Mutations in a nanobody against a Flavobacterium response regulator receiver domain

The target was a response regulator receiver domain-containing protein from Flavobacterium, or possibly one domain of it: MQTNASILLIEDNLIDQLITTKLLKKTFENFHYHVVNDGKEGMDWLNAINYNSIEHLIILLDIKMPGMDGFEFLNNYDALSEELKNKTEIYMLSSTLDPNDLKKANENTYVKKLFNKPLSVDQFVEIIMH

The starting binder was a 124-residue nanobody: QVQLVESGGGLVQAGGSLRLSCAASRRTSSIYAMAWFRQAPGKEREFVAKIRLLFGPTTYGDSVKGRFTISRDKGKNTVYLQMDSLKPEDTAVYYCAAAQHAYRTNSPELYRYWGQGTQVTVSS

This is the structural model for those sequences.
Amino acid sequence: MQTNASILLIEDNLIDQLITTKLLKKTFENFHYHVVNDGKEGMDWLNAINYNSIEHLIILLDIKMPGMDGFEFLNNYDALSEELKNKTEIYMLSSTLDPNDLKKANENTYVKKLFNKPLSVDQFVEIIMH
Amino acid sequence: QVQLVESGGGLVQAGGSLRLSCAASRRTSSIYAMAWFRQAPGKEREFVAKIRLLFGPTTYGDSVKGRFTISRDKGKNTVYLQMDSLKPEDTAVYYCAAAQHAYRTNSPELYRYWGQGTQVTVSS
């Protein structure tokens, strides 16, 4: 696997932020981690980065957040450059596997999979590495 | 919508080599993986090879391991299948396919986008 990968976690719950990052850092200690509190901060981060400094970006996107939620984030993400999008995979996170959220995630062209929280690192490794 | 166009098929003698190409009409942002399948007359479609676009892991069907290599052109939305040591039983229509969602299995029904296919014929 190429080693210059970054994870952007877009998550409003501080406990979920800590759990998710701790679990992932234990397995992917060489990745670069950035955590933001809502969809707006996620968009600000994406608009501010230098696309050429990133080989691979993984976005972990919570569905339910105050302000700009996960699906609103995806609508805004659609307008970003193709260069960024071609380096990026998006996975959504949910506290429940609501059938409506599953349907909306499956219909979105950018979402690769929806995971239940807390994130199963084994499932995530299987999807990312294999 | 993603359109896939295969090229590079043809007639080759046993023991020979052939390189297939698959060009995607759109950027890879909507694609999780690209794959090659093949179908000989009277048989079901058979998985040949898969490449994950973001990180690049590859997977091969048992019948082609060690002889076929799937690869990707980093500057283009193009995937290649290098086929070496070809046998008459490799004769088939080869299809390029792309999956939008993350699945581990190699079942054809999980691939949303398909090319029209390119004929590969290996003569004895």

The site included the target's helical residues E82, K85 and N86, strand residues H56, I58 and E89, the stretch from A105 to K112, and the chain's end from E126 to H130. At the start, the nanobody's CDR1 lay against target K85 and K112, CDR2 reached H56, E89 and M129, and CDR3 met N106, K112 and E126. Numbering is sequential along each chain and follows no antibody scheme. All structures and outcomes here are model predictions, untested by experiment.

The first mutant combined P57R in CDR2 with H101K in CDR3, and it was a better predicted binder than the start. Binder R57 kept the proline's contact with target M129 and added a hydrogen bond to its backbone. Binder H101 had bonded to the backbone of target N106, whereas K101 also reached those of A105, N108 and V111. A flexible lysine with a charged tip suits such a cluster of carbonyl oxygens, though the gain could not be assigned to either mutation alone. This mutant became the current lead.

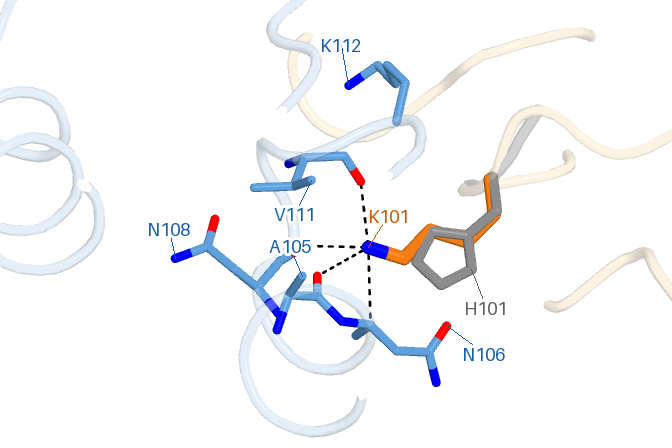
H101K beside target A105, N106, N108 and V111, with the old side chain gray, the new one orange and target residues blue. Only one of the repeated predictions is pictured each time, with dashes for its possible hydrogen bonds; a bond that most other predictions lack is treated as absent in the text.

R57Q left predicted affinity about the same. Glutamine still rested against target M129 but lost the hydrogen bond to its backbone, which suggested that this bond contributed little. The current lead kept R57.

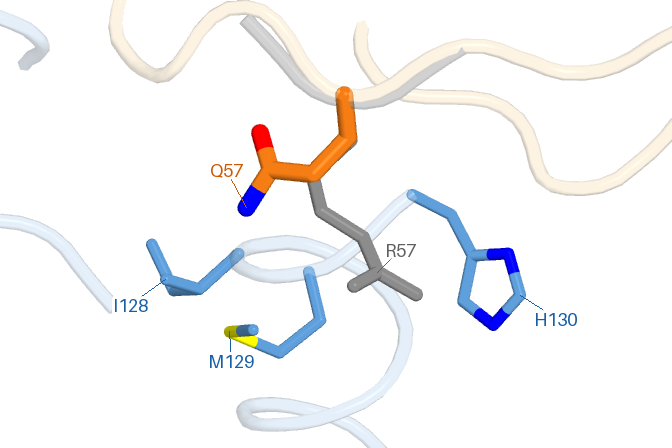
R57Q beside target I128, M129 and H130.

S29W, in CDR1, came out ahead in the prediction. The serine had touched target K85 and Y110, with its backbone bonded to N86 and K112. Tryptophan kept all but the N86 bond, reached target T109 and formed a hydrogen bond with E82. The broad indole ring may have helped by covering more of this surface. W29 was carried forward.

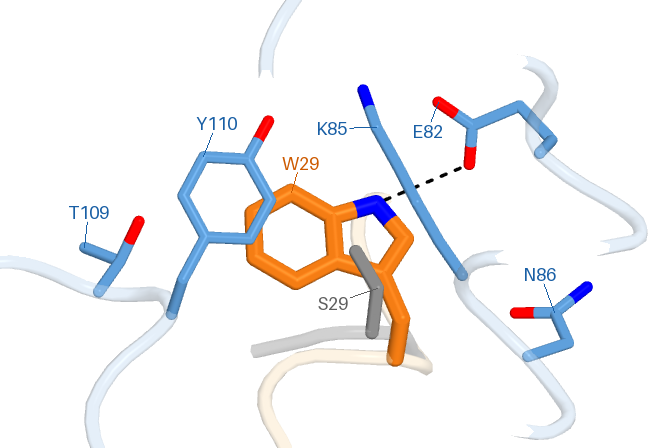
S29W among target E82, K85, N86, T109 and Y110.

With L53R in CDR2, predicted affinity was higher. The leucine had made no stable contact, and the arginine only grazed target N86 and E89, so direct contacts did not explain the gain. A positive charge near the acidic E89 was one possible reason. R53 joined the current lead.

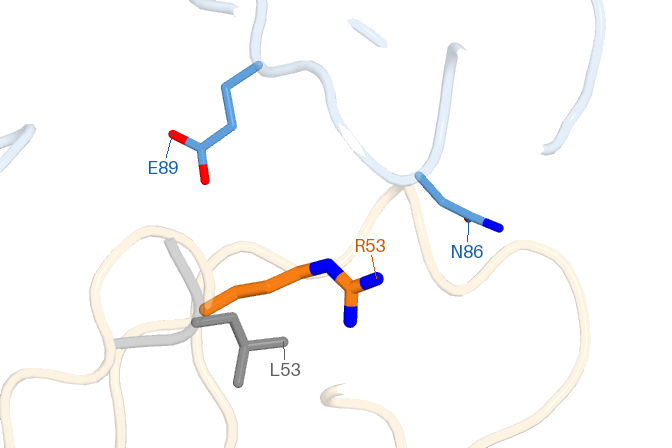
L53R near target N86 and E89.

A mutant carrying W29S, G56D in CDR2 and Y111F in CDR3 was expected to be a stronger binder. The restored serine gave up target T109, Y110 and K112, but stayed against K85 and bonded to E82 and N86. Binder T28 and R53 also gained hydrogen bonds to target N86. Binder positions 56 and 111 had no lasting target contact before or after, so any effect of theirs was probably indirect. Since tryptophan had earlier beaten serine on its own, the reversal could not simply be credited with this gain. All three mutations entered the current lead.

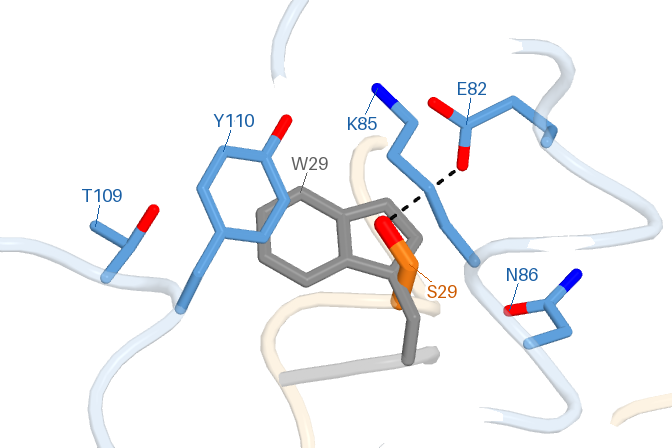
W29S among target E82, K85, N86, T109 and Y110.

R27Q and Y32G in CDR1, together with L54F in CDR2, gave a far poorer predicted binder. In the current lead, binder R27 had no stable contact, Y32 lay against target E89 and K112, and L54 sat among target H56, K87, T88 and E89. The mutant could not be placed reliably, so its contacts were unknown. Removing one ring while adding another may have spoiled the fit around E89. None of these mutations was kept.

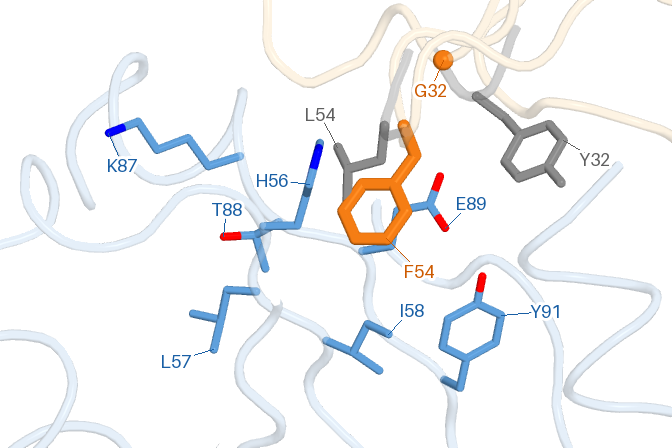
L54F and Y32G with target H56, I58, K87, T88, E89 and Y91.

The combination of I31L, L54M and R57W came out far behind in the prediction. Binder position 31 only brushed target K112 with either side chain. Methionine at 54 traded target K87 for I58. Tryptophan at 57 still lay on target M129 and bonded to the I128 backbone, but lost the bonds that arginine by then made to T3 and the M129 backbone. These modest shifts did not single out a cause, and the current lead stayed as it was.

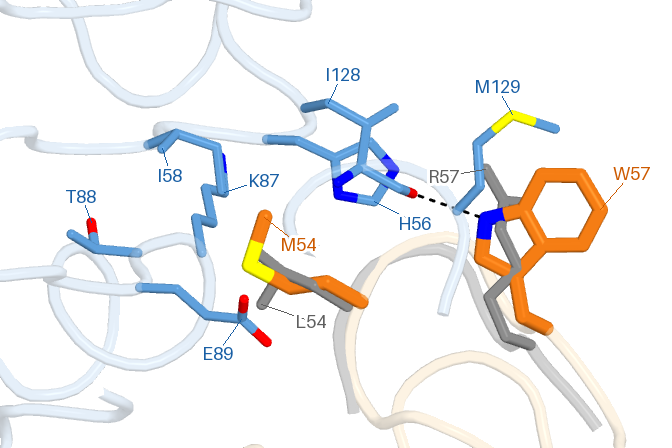
L54M and R57W with target H56, I58, K87, E89, I128 and M129.

S29H, R53H and K101T together made the nanobody much less likely to bind, by the model. Binder H29 lost the serine's bonds to target E82 and N86, although it reached Y110 and K112. Binder R53 had bonded to the backbone of target N86 and T88, whereas H53 held no stable contact. Binder T101 lost all the lysine's backbone partners. The shorter side chains at 53 and 101 probably could not reach those carbonyls, but each mutation's share was unknown. The mutant was dropped.

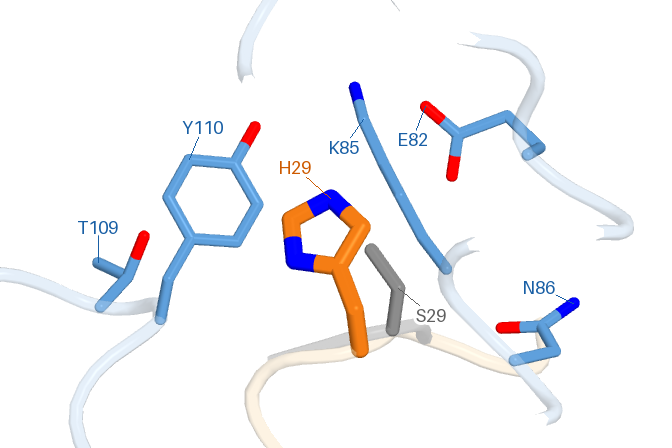
S29H among target E82, K85, N86, T109 and Y110.

For S29R with K101Y, predicted affinity was much lower. No trustworthy arrangement of the complex emerged, leaving only the old contacts to reason from. Tyrosine seemed unlikely to replace the lysine's charged tip among the carbonyls of target A105, N106, N108 and V111, and arginine at 29 would have brought positive charge near target K85. Either could have hurt, and the current lead retained S29 and K101.

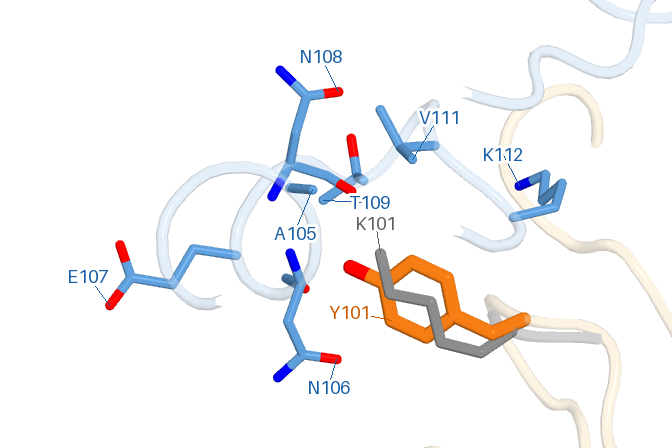
K101Y, laid onto the earlier design's pose, beside target A105, N106, N108, V111 and K112.

R53L alone was expected to give a much weaker binder. Leucine made no stable contact, and its hydrocarbon side chain could not replace the arginine's hydrogen bonds to the backbone of target N86 and T88. Binder S30 also lost its bond to target K112. Arginine had now been favored in both directions of this swap, despite lying near the positive K112 in the current lead. Its polar interactions apparently outweighed that repulsion, and it stayed.

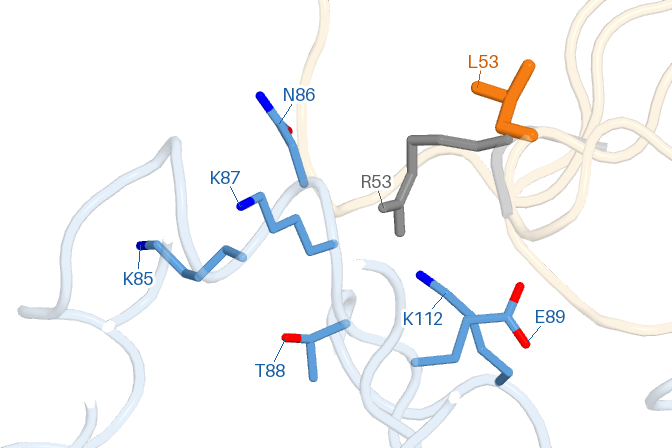
R53L beside target N86, T88, E89 and K112.

F55Y, in CDR2, produced a far poorer predicted binder. Phenylalanine had nestled among target T3, A5, H56, I58 and I128, a largely nonpolar patch. Tyrosine gained a hydrogen bond to H56 but lost touch with the rest, while binder R52 and R53 lost their bonds to target Y91 and T88, respectively. Burying a hydroxyl is costly, so the added group may have drawn the ring out of the patch and disturbed the loop. F55 was retained.

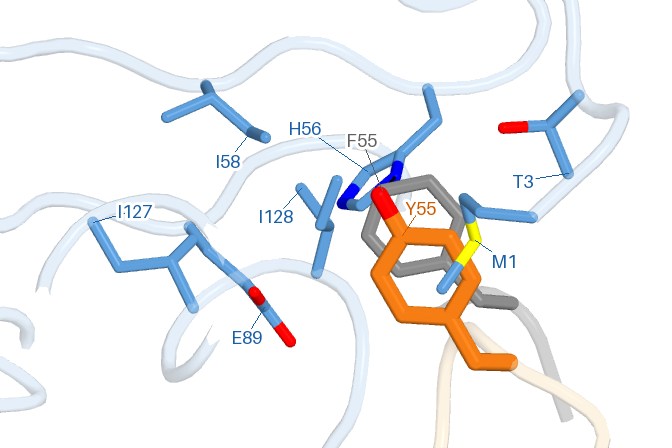
F55Y among target T3, H56, I58 and I128.

With L54F on its own, predicted affinity was far lower. Phenylalanine touched the same target residues as leucine, H56, K87, T88 and E89, so its own contacts did not explain the drop. Next door, binder R53 gained a hydrogen bond to target N86 but lost its packing there and its bond to the T88 backbone. The larger ring may have displaced this neighbor. The current lead kept L54.

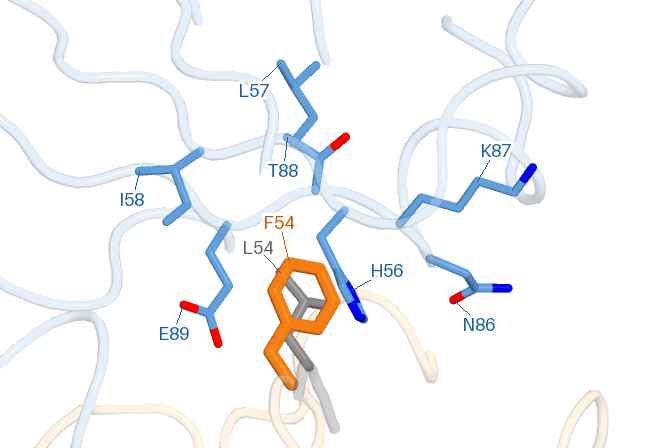
L54F beside target H56, N86, K87, T88 and E89.

S30L, in CDR1, came out about level in the prediction. The hydrogen bond to target K112 survived, since it came from the binder's backbone, and leucine added contact with target T109 and Y110. That extra packing brought no evident benefit, and S30 remained.

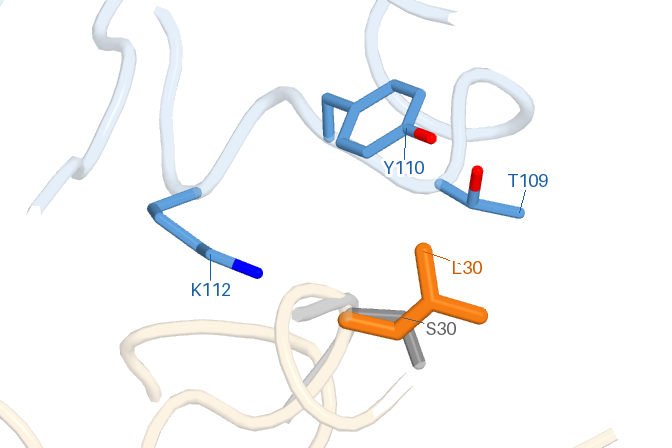
S30L beside target T109, Y110 and K112.

A mutant with R52G and L54I in CDR2 and Y103I in CDR3 was far less likely to bind, by the model. Binder R52 had formed a salt bridge with target E89 and hydrogen bonds with Y91 and the I127 backbone, all of which glycine lost. Binder I54 left target T88 but bonded to H56 through its backbone, and position 103 made only glancing contact before and after. Losing the arginine was a plausible cause, though it was not isolated. The current lead was unchanged.

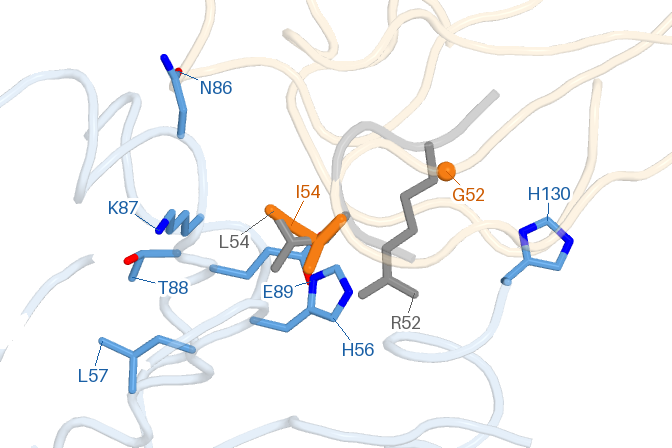
L54I and R52G with target H56, K87, T88, E89 and H130.

Y32I paired with R53T was expected to be a much weaker binder. Isoleucine preserved the tyrosine's contacts with target E89 and K112, but threonine only skimmed H56 and E89 and lost the arginine's bonds to the target backbone. Binder T28 and S29 also let go of target N86. The result agreed with that of R53L, although Y32I could have contributed. Neither mutation was kept.

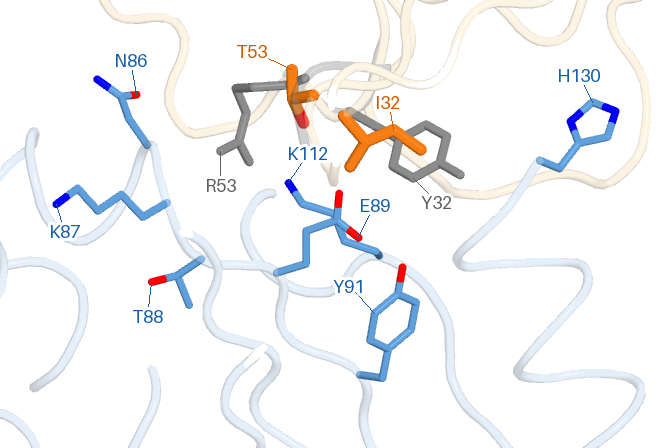
R53T and Y32I with target N86, T88, E89 and K112.

R57I made little difference to predicted affinity. Isoleucine lost the hydrogen bonds to target T3 and to the backbones of I128 and M129, yet still leaned on M129. As with glutamine, that packing seemed to be enough. The current lead kept R57.

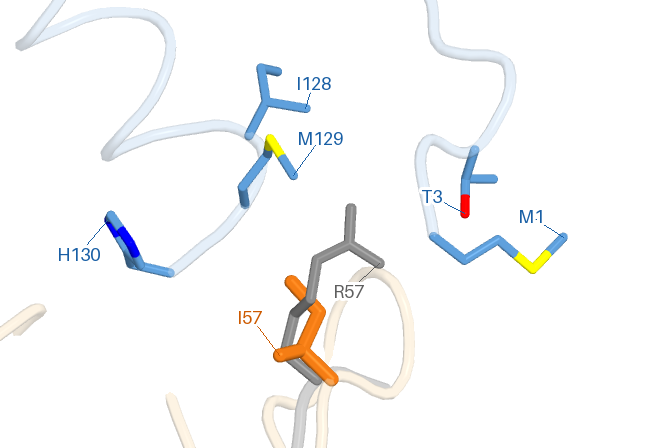
R57I beside target T3, I128, M129 and H130.

The best design overall was the fifth mutant, which differed from the start by L53R, G56D, P57R, H101K and Y111F and was a far better predicted binder: QVQLVESGGGLVQAGGSLRLSCAASRRTSSIYAMAWFRQAPGKEREFVAKIRRLFDRTTYGDSVKGRFTISRDKGKNTVYLQMDSLKPEDTAVYYCAAAQKAYRTNSPELFRYWGQGTQVTVSS

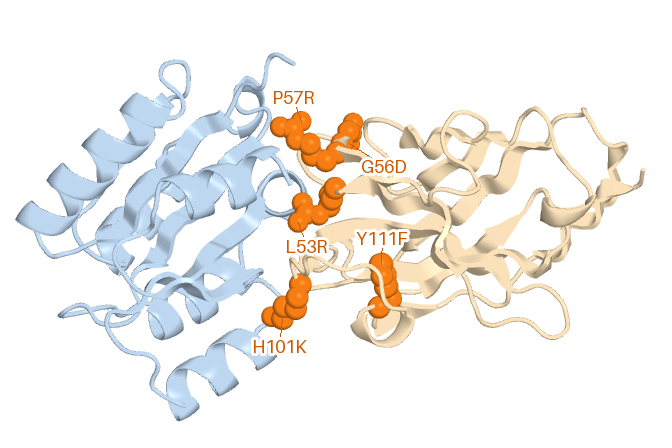
The whole final complex, with the target pale blue, the binder pale orange and the side chains that differ from the start as orange spheres.

Against this target, the predictions favored long, positively charged side chains that could reach backbone carbonyls. The clearest case was binder R53, at target N86 and T88. Binder K101, at the target's A105 to V111 stretch, and binder R52, at target E89, Y91 and I127, fitted the same pattern, though each was changed only alongside other residues. The predictions also favored closely fitting nonpolar side chains in CDR2, with leucine at 54 against the target's strands and phenylalanine at 55 near target I58 and I128. In the final model, the backbones of binder S30, Q100 and A102 held target K112, and binder R104 paired with target E126.

There was more freedom at binder position 57, where arginine, glutamine and isoleucine fared alike, and at 30, which accepted serine or leucine. Both serine and tryptophan at 29 appeared in improved designs. The changes to avoid, by the model, were leucine at 53, phenylalanine at 54 and a hydroxyl on the ring at 55, along with, less certainly, the replacement of binder Y32, R52 or K101.